The target is a PadR family transcriptional regulator from Nonomuraea, or possibly one domain of it.

Target sequence: MARGNQALSRFTDVALLVLISLAEGQKHGYRMIGDIEEFSGTSLEPGTLYGALMRLEEDGLIEAVQSVERHSPYRITETGRDALREQLGMLRRIEQAGVSRVV

The site is largely helical. It offers aromatic rings at Y30 and Y50, a compact surface at P46 and G47, and charged side chains including R31, R55, E58 and D59. Loops contribute H28, S43, E45, R70 and H71.

The binder is a nanobody, numbered sequentially along its chain, and every change is made to it.

Starting design: QVQLVETGGGLVQAGGSLRLSCAASGNTSGIIFMGWFRQAPGKQRELVAAIEGDDHIDYADSVKGRFTISRDNTKGSVYLQMNSLKPEDTAVYYCAAVARISPRDAAQYWGRGTQVTVSS

The two are predicted to dock like this:
Amino acid sequence: MARGNQALSRFTDVALLVLISLAEGQKHGYRMIGDIEEFSGTSLEPGTLYGALMRLEEDGLIEAVQSVERHSPYRITETGRDALREQLGMLRRIEQAGVSRVV
Amino acid sequence: QVQLVETGGGLVQAGGSLRLSCAASGNTSGIIFMGWFRQAPGKQRELVAAIEGDDHIDYADSVKGRFTISRDNTKGSVYLQMNSLKPEDTAVYYCAAVARISPRDAAQYWGRGTQVTVSS
Repeated sequence: MARGNQALSRFTDVALLVLISLAEGQKHGYRMIGDIEEFSGTSLEPGTLYGALMRLEEDGLIEAVQSVERHSPYRITETGRDALREQLGMLRRIEQAGVSRVV
Repeated sequence: QVQLVETGGGLVQAGGSLRLSCAASGNTSGIIFMGWFRQAPGKQRELVAAIEGDDHIDYADSVKGRFTISRDNTKGSVYLQMNSLKPEDTAVYYCAAVARISPRDAAQYWGRGTQVTVSS
């Protein structure tokens, strides 16, 4: 995230960032904090992350990996991958329009 | 409502040890995450150690092998045992918790922090 521009950080969709992180591979929620900061520069607070995870799970875009042991990382579902691809396509179109107009 | 109180910070020489405690009080039944963060002067706050859900534990790479997080389930307290301390570990250490408050919403709580200073 751009540290010096608070207004632009409001356009960052936490759900999108979570889906990108889980598209790379299944992981526990706290691991997403580090991954998201690395690829996006966005520093997520834990409450924001876990709130997004709960909503994404309820909406069927991610799921807990069923482990016979004790705890479950999350993985992106096929519905979640479809949603991610659709959003990335839209963002690519927005980026292209923006770059061509800011010149 | 959850309140978090950290204790155990202080001044220690390099190579020494400290044990931080985080006492949680209030309605703690919905907690799904507890962890320790730290923030050194001029740096961003970073995750140090975490317990997620059903006692899944992990650590930042920089502290792995030196720090141990644990929990006393009867008291709801979380601890951070810090061994082999280095000057680079100097920071304010914060306890954080996340609690489920509904199927779609979580609440976040932070302690006020405790200073850890490691002198050479």

All structures and binding effects here come from computation, and none has been measured. Each round modifies the running best and is compared with it.

Round 1. Does F33V/P103D/D105V make the nanobody a better binder? In CDR1, F33 rests against target P46 and Y50. In CDR3, P103 grazes target M54 and E58, and D105 forms a salt bridge with target R55.

Prediction: No, a much worse one. The model finds no reliable pose, so the new contacts are unknown. Losing an aromatic ring and a charge pair could both hurt, but their effects cannot be separated. The starting design stays.

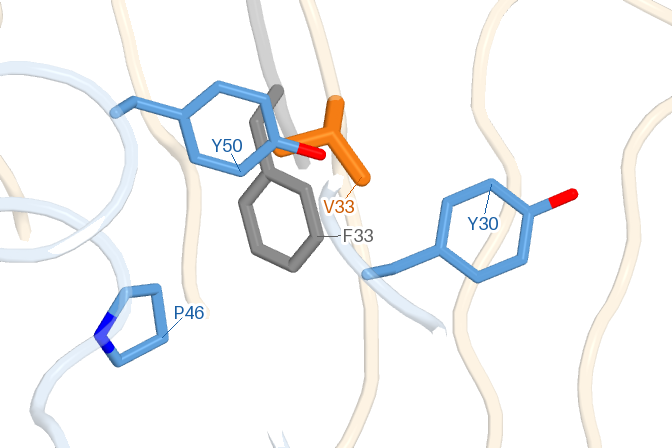
F33V is shown near target Y30, P46 and Y50, with the old side chain gray, the new one orange and target residues blue, as in all close-ups. Each close-up shows one of several predicted models, with close polar atoms joined by dashes; the text goes by what most predictions agree on, which may be fewer bonds.

Round 2. Can you tell whether A50E/R100L/R104N affects binding? A50 in CDR2 lies against target Y30. In CDR3, R100 touches target M54, while R104 contacts target R55 and pairs with target E58 and D59.

Prediction: It seems to, as binding weakens sharply. Again no trustworthy pose emerges. Asparagine cannot replace arginine's positive charge, and glutamate may fit poorly in alanine's space, though neither is tested alone. The changes are dropped.

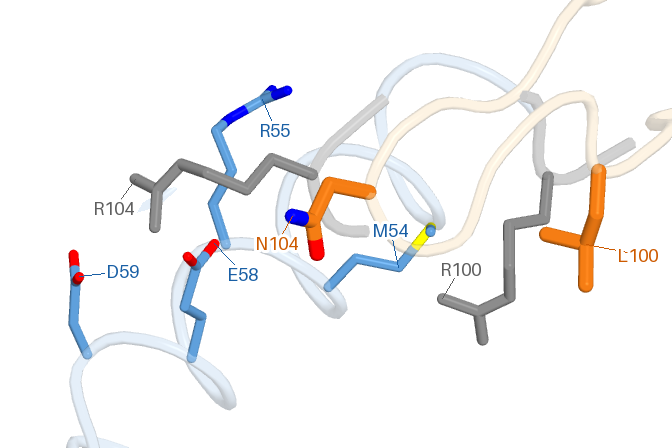
R104N and R100L are shown with target M54, R55, E58 and D59.

Round 3. Which direction does binding move with H56L/I57L/A106F? In CDR2, H56 packs and hydrogen-bonds with target H28 and Y30, and I57 brushes that same tyrosine. A106 in CDR3 lightly touches target G47, G51 and M54.

Prediction: Steeply downward, with the binder's placement uncertain. Leucine cannot make histidine's side-chain hydrogen bonds, and phenylalanine may crowd the target helix, but both explanations are guesses. The starting design remains.

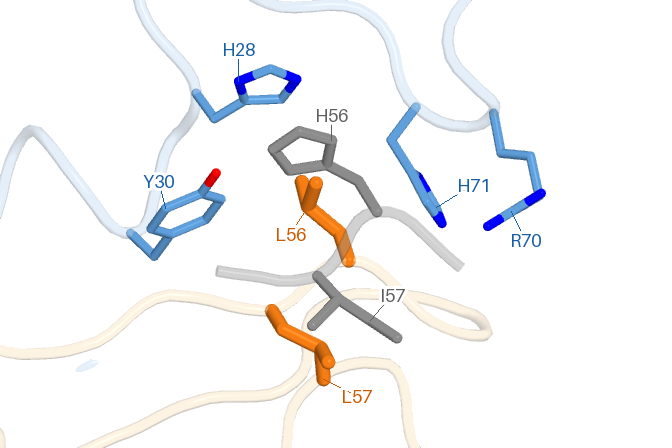
H56L and I57L are shown with target H28, Y30, R70 and H71.

Round 4. How would T28I/D54N/D58E change the interaction? T28 in CDR1 has no lasting target contact. In CDR2, D54 leans on target R70, and D58 touches target Y30 and forms a salt bridge with target R31.

Prediction: It likely wouldn't change it much. Binder I28 stays clear, N54 only grazes target R70, and binder E58 touches target Y30 and R31 without the salt bridge. The effects may be small or may cancel. Nothing is carried forward.

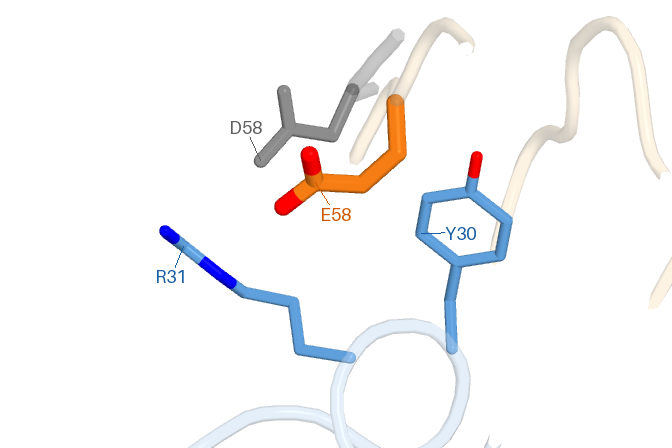
D58E is shown beside target Y30 and R31.

Round 5. Does V98A make this a better binder? V98 in CDR3 sits against target P46, G47 and Y50.

Prediction: Yes, it does. Of those partners, alanine keeps only P46. Elsewhere, binder F33 reaches target Y30, binder E52 meets target H71, and binder H56 hydrogen-bonds to target E69 in place of H28, while some other packing is lost. Trimming the branched valine may let the surfaces settle together more comfortably. V98A joins the running best.

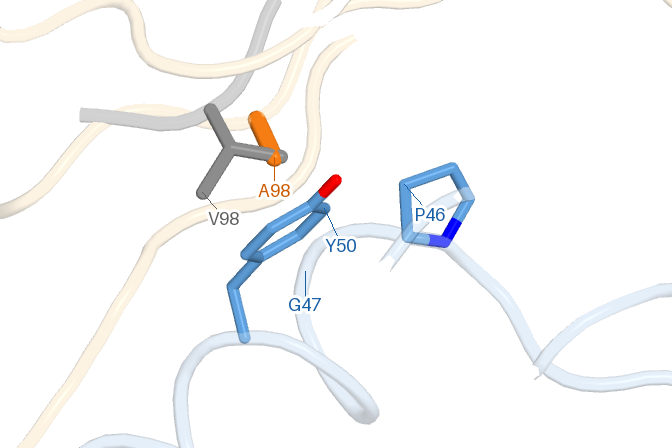
V98A is shown with target P46, G47 and Y50.

Round 6. Can you tell whether F33L affects binding? Binder F33 now contacts target Y30, P46 and Y50.

Prediction: It seems to, as binding weakens. Leucine retains only target Y50. Although still hydrophobic, it probably lacks the broad, flat face needed to reach P46 as well. Phenylalanine stays.

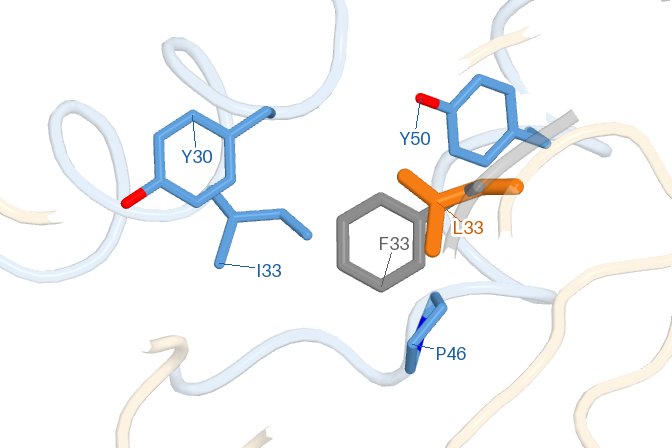
F33L is shown among target Y30, I33, P46 and Y50.

Round 7. Which direction does binding move with D58E alone? Binder D58 lies against target Y30 and R31, forming a salt bridge with the arginine.

Prediction: Downward. Glutamate keeps the bridge and the Y30 contact but no longer packs against R31, and the bridge from binder R45 to target E45 disappears. The longer side chain may shift the fit. Round 4 included this change without a clear cost, but with other changes and before V98A. Aspartate stays.

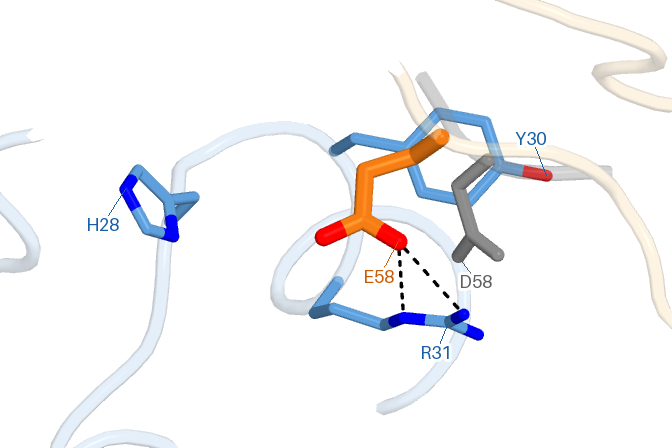
D58E is shown with target H28, Y30 and R31.

Round 8. How would Q108M change the interaction? Q108 in CDR3 touches target E45 and hydrogen-bonds to the backbone of target G47.

Prediction: It would weaken it greatly. Methionine settles against target P46 and G47 without that hydrogen bond, and binder R45 loses its bridge to target E45. Nonpolar packing seems a poor substitute for the amide here. Glutamine stays.

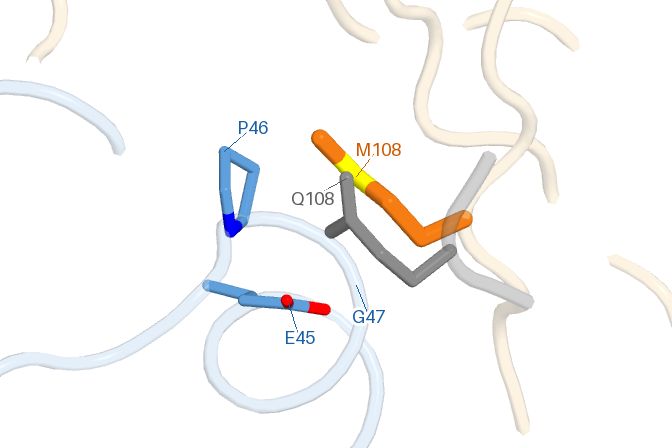
Q108M is shown with target E45, P46 and G47.

Round 9. Does I32L/G53P/R104G make this a better binder? I32 in CDR1 touches target Y50, and G53 in CDR2 skims target H71. R104 in CDR3 lies along target R55 and forms salt bridges with target E58 and D59.

Prediction: No, a worse one. Binder L32 adds contact with target M54, P53 makes no lasting contact, and G104 keeps only a backbone hydrogen bond to target R55. The missing charge pairs are a plausible cause, though proline could also constrain CDR2. The changes are dropped.

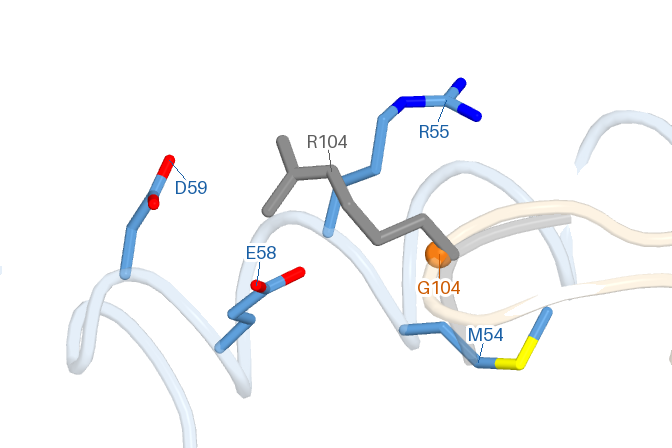
R104G is shown with target M54, R55, E58 and D59.

Round 10. Can you tell whether D55G/H56Y/Y59H affects binding? All lie in CDR2. D55 and Y59 have no steady partners, while H56 touches target H28, Y30 and H71 and hydrogen-bonds to target E69.

Prediction: It seems to, as binding improves. Binder G55 grazes target H71, and Y56 packs against target H28 and H71, with a backbone hydrogen bond to the latter. Backbone hydrogen bonds also link binder H59 to target R31 and binder V48 to target Y30. Flexible glycine may help the loop reseat, but no single change can take the credit. All three enter the running best.

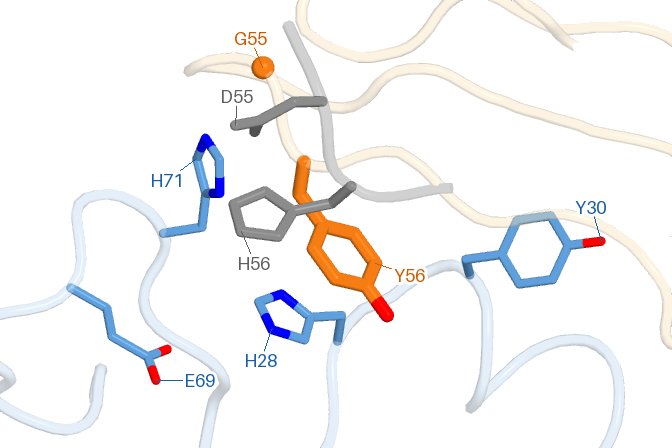
H56Y and D55G are shown with target H28, Y30, E69 and H71.

Round 11. Which direction does binding move with Y56Q/S102L/D105W? Y56 in CDR2 rests against target H28 and H71. In CDR3, S102 brushes target M54, and D105 pairs with target R55.

Prediction: Far downward. Binder Q56 touches target H28 and Y30 but leaves H71, L102 finds no steady partner, and W105 merely skims target M54 and R55. Losing the H71 contact, the salt bridge or both may explain the drop. The running best is unchanged.

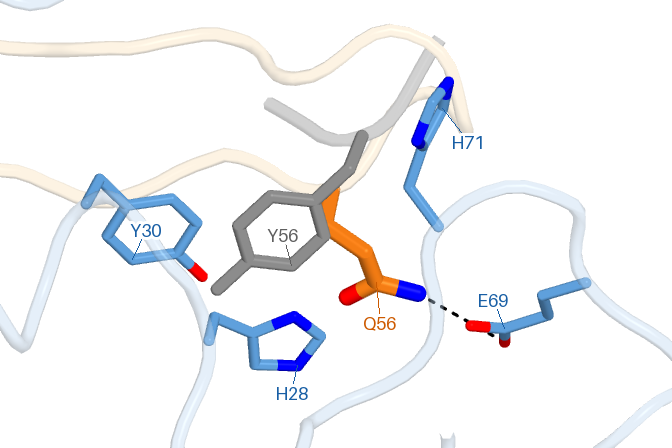
Y56Q is shown with target H28, Y30, E69 and H71.

Round 12. How would Y56P change the interaction? Besides packing against target H28 and H71, binder Y56 makes a backbone hydrogen bond to H71.

Prediction: It would weaken it. Proline touches both histidines and target Y30, but its backbone bond goes to Y30, and binder V48 and A60 lose theirs to that residue. Proline's rigid ring and missing backbone NH may reshape CDR2. Tyrosine stays.

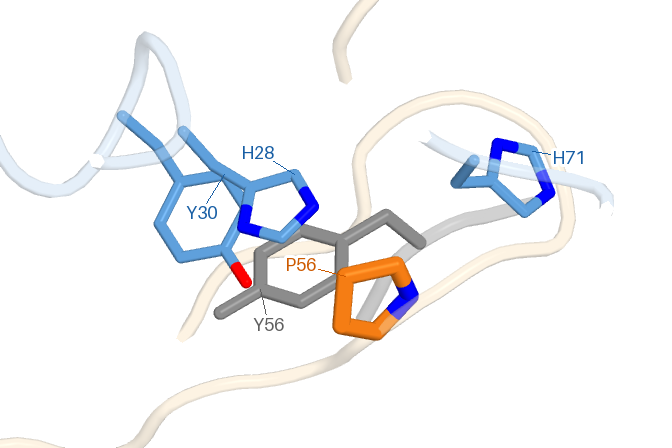
Y56P is shown with target H28, Y30 and H71.

Round 13. Does D58F make this a better binder? Binder D58 still touches target Y30 and pairs with target R31.

Prediction: No, a much worse one. Phenylalanine keeps the Y30 contact but cannot form the salt bridge, and binder V48 and A50 lose their contacts with that tyrosine. Together with round 7, this suggests that both charge and compactness matter. Aspartate stays.

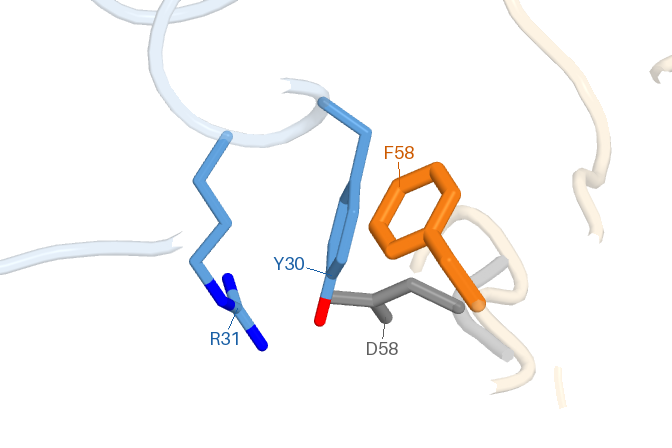
D58F is shown beside target Y30 and R31.

Round 14. Can you tell whether Q108E affects binding? Binder Q108 lies against target E45 and hydrogen-bonds to the target G47 backbone.

Prediction: It seems to, as binding weakens. Glutamate preserves the hydrogen bond but brings a negative charge close to target E45, which also loses its contacts with binder W110. Repulsion is the likely reason. Glutamine stays.

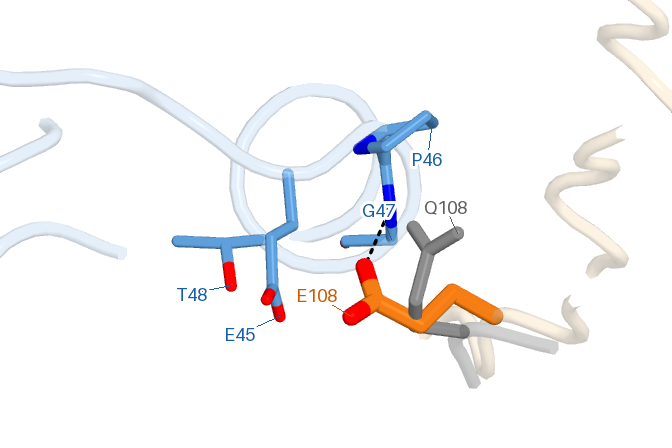
Q108E is shown with target E45, P46, G47 and T48.

Round 15. Which direction does binding move with Y56H/D58E/H59Y? In CDR2, Y56 contacts target H28 and H71, D58 contacts target Y30 and R31, and H59 makes a backbone hydrogen bond to that arginine.

Prediction: Sharply downward. Binder H56 keeps both histidine partners, binder E58 keeps the salt bridge, and Y59 shifts its backbone bond to target Y30. Backbone bonds from binder V48 to target Y30 and binder D54 to target H71 are lost. D58E fared badly alone and may contribute, but the contacts hardly explain so large a fall. The changes are dropped.

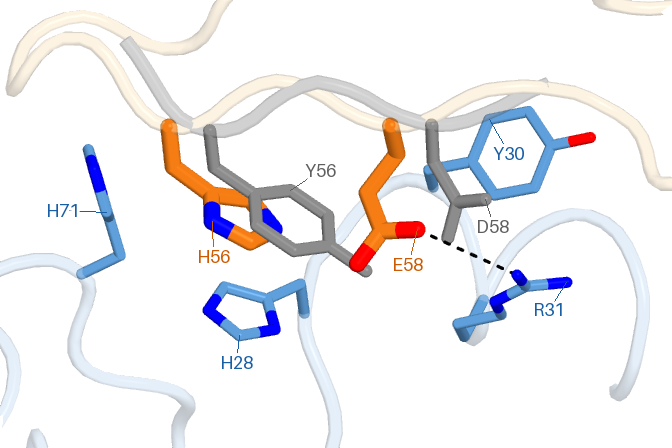
Y56H and D58E are shown with target H28, Y30, R31 and H71.

Round 16. How would F33Y change the interaction? Binder F33 in CDR1 rests on target P46 and Y50.

Prediction: It would weaken it. Tyrosine keeps both partners, so its own contacts do not explain the result. Its hydroxyl may nudge the binder, since several polar links disappear elsewhere, including the bridge from binder R45 to target E45. Phenylalanine stays.

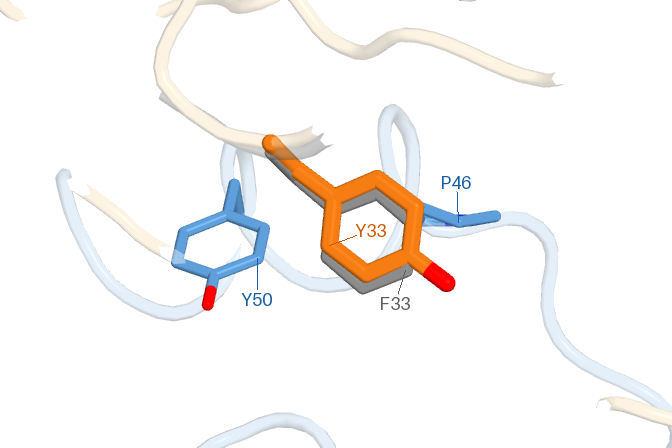
F33Y is shown with target P46 and Y50.

The best design overall is the one from round 10, carrying D55G/H56Y/Y59H/V98A. It is predicted to bind far better than the starting design, and its modelled interface is confident.

Final design: QVQLVETGGGLVQAGGSLRLSCAASGNTSGIIFMGWFRQAPGKQRELVAAIEGDGYIDHADSVKGRFTISRDNTKGSVYLQMNSLKPEDTAVYYCAAAARISPRDAAQYWGRGTQVTVSS

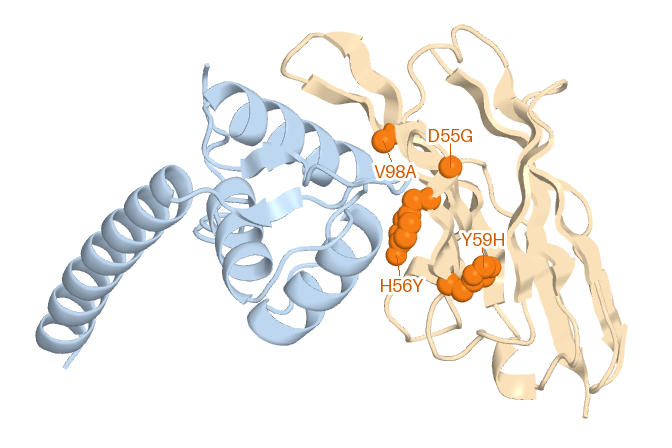
The whole final complex is shown with the target pale blue, the binder pale orange and side chains that differ from the start as orange spheres.

What does this target want? Around target P46, G47 and Y50, the predictions favor phenylalanine at binder position 33, a small alanine at 98 and a neutral, polar glutamine at 108. Near target Y30 and R31, they favor a short, acidic aspartate at binder position 58. Tyrosine at binder position 56 suits target H28 and H71, although its gain comes in company with G55 and H59.

The predictions also lean toward keeping binder R104 opposite target E58 and D59, and binder D105 opposite target R55, though these are only ever replaced in combinations. They disfavor leucine or tyrosine at binder position 33, proline at 56, a longer or aromatic side chain at 58, and methionine or a negative charge at 108.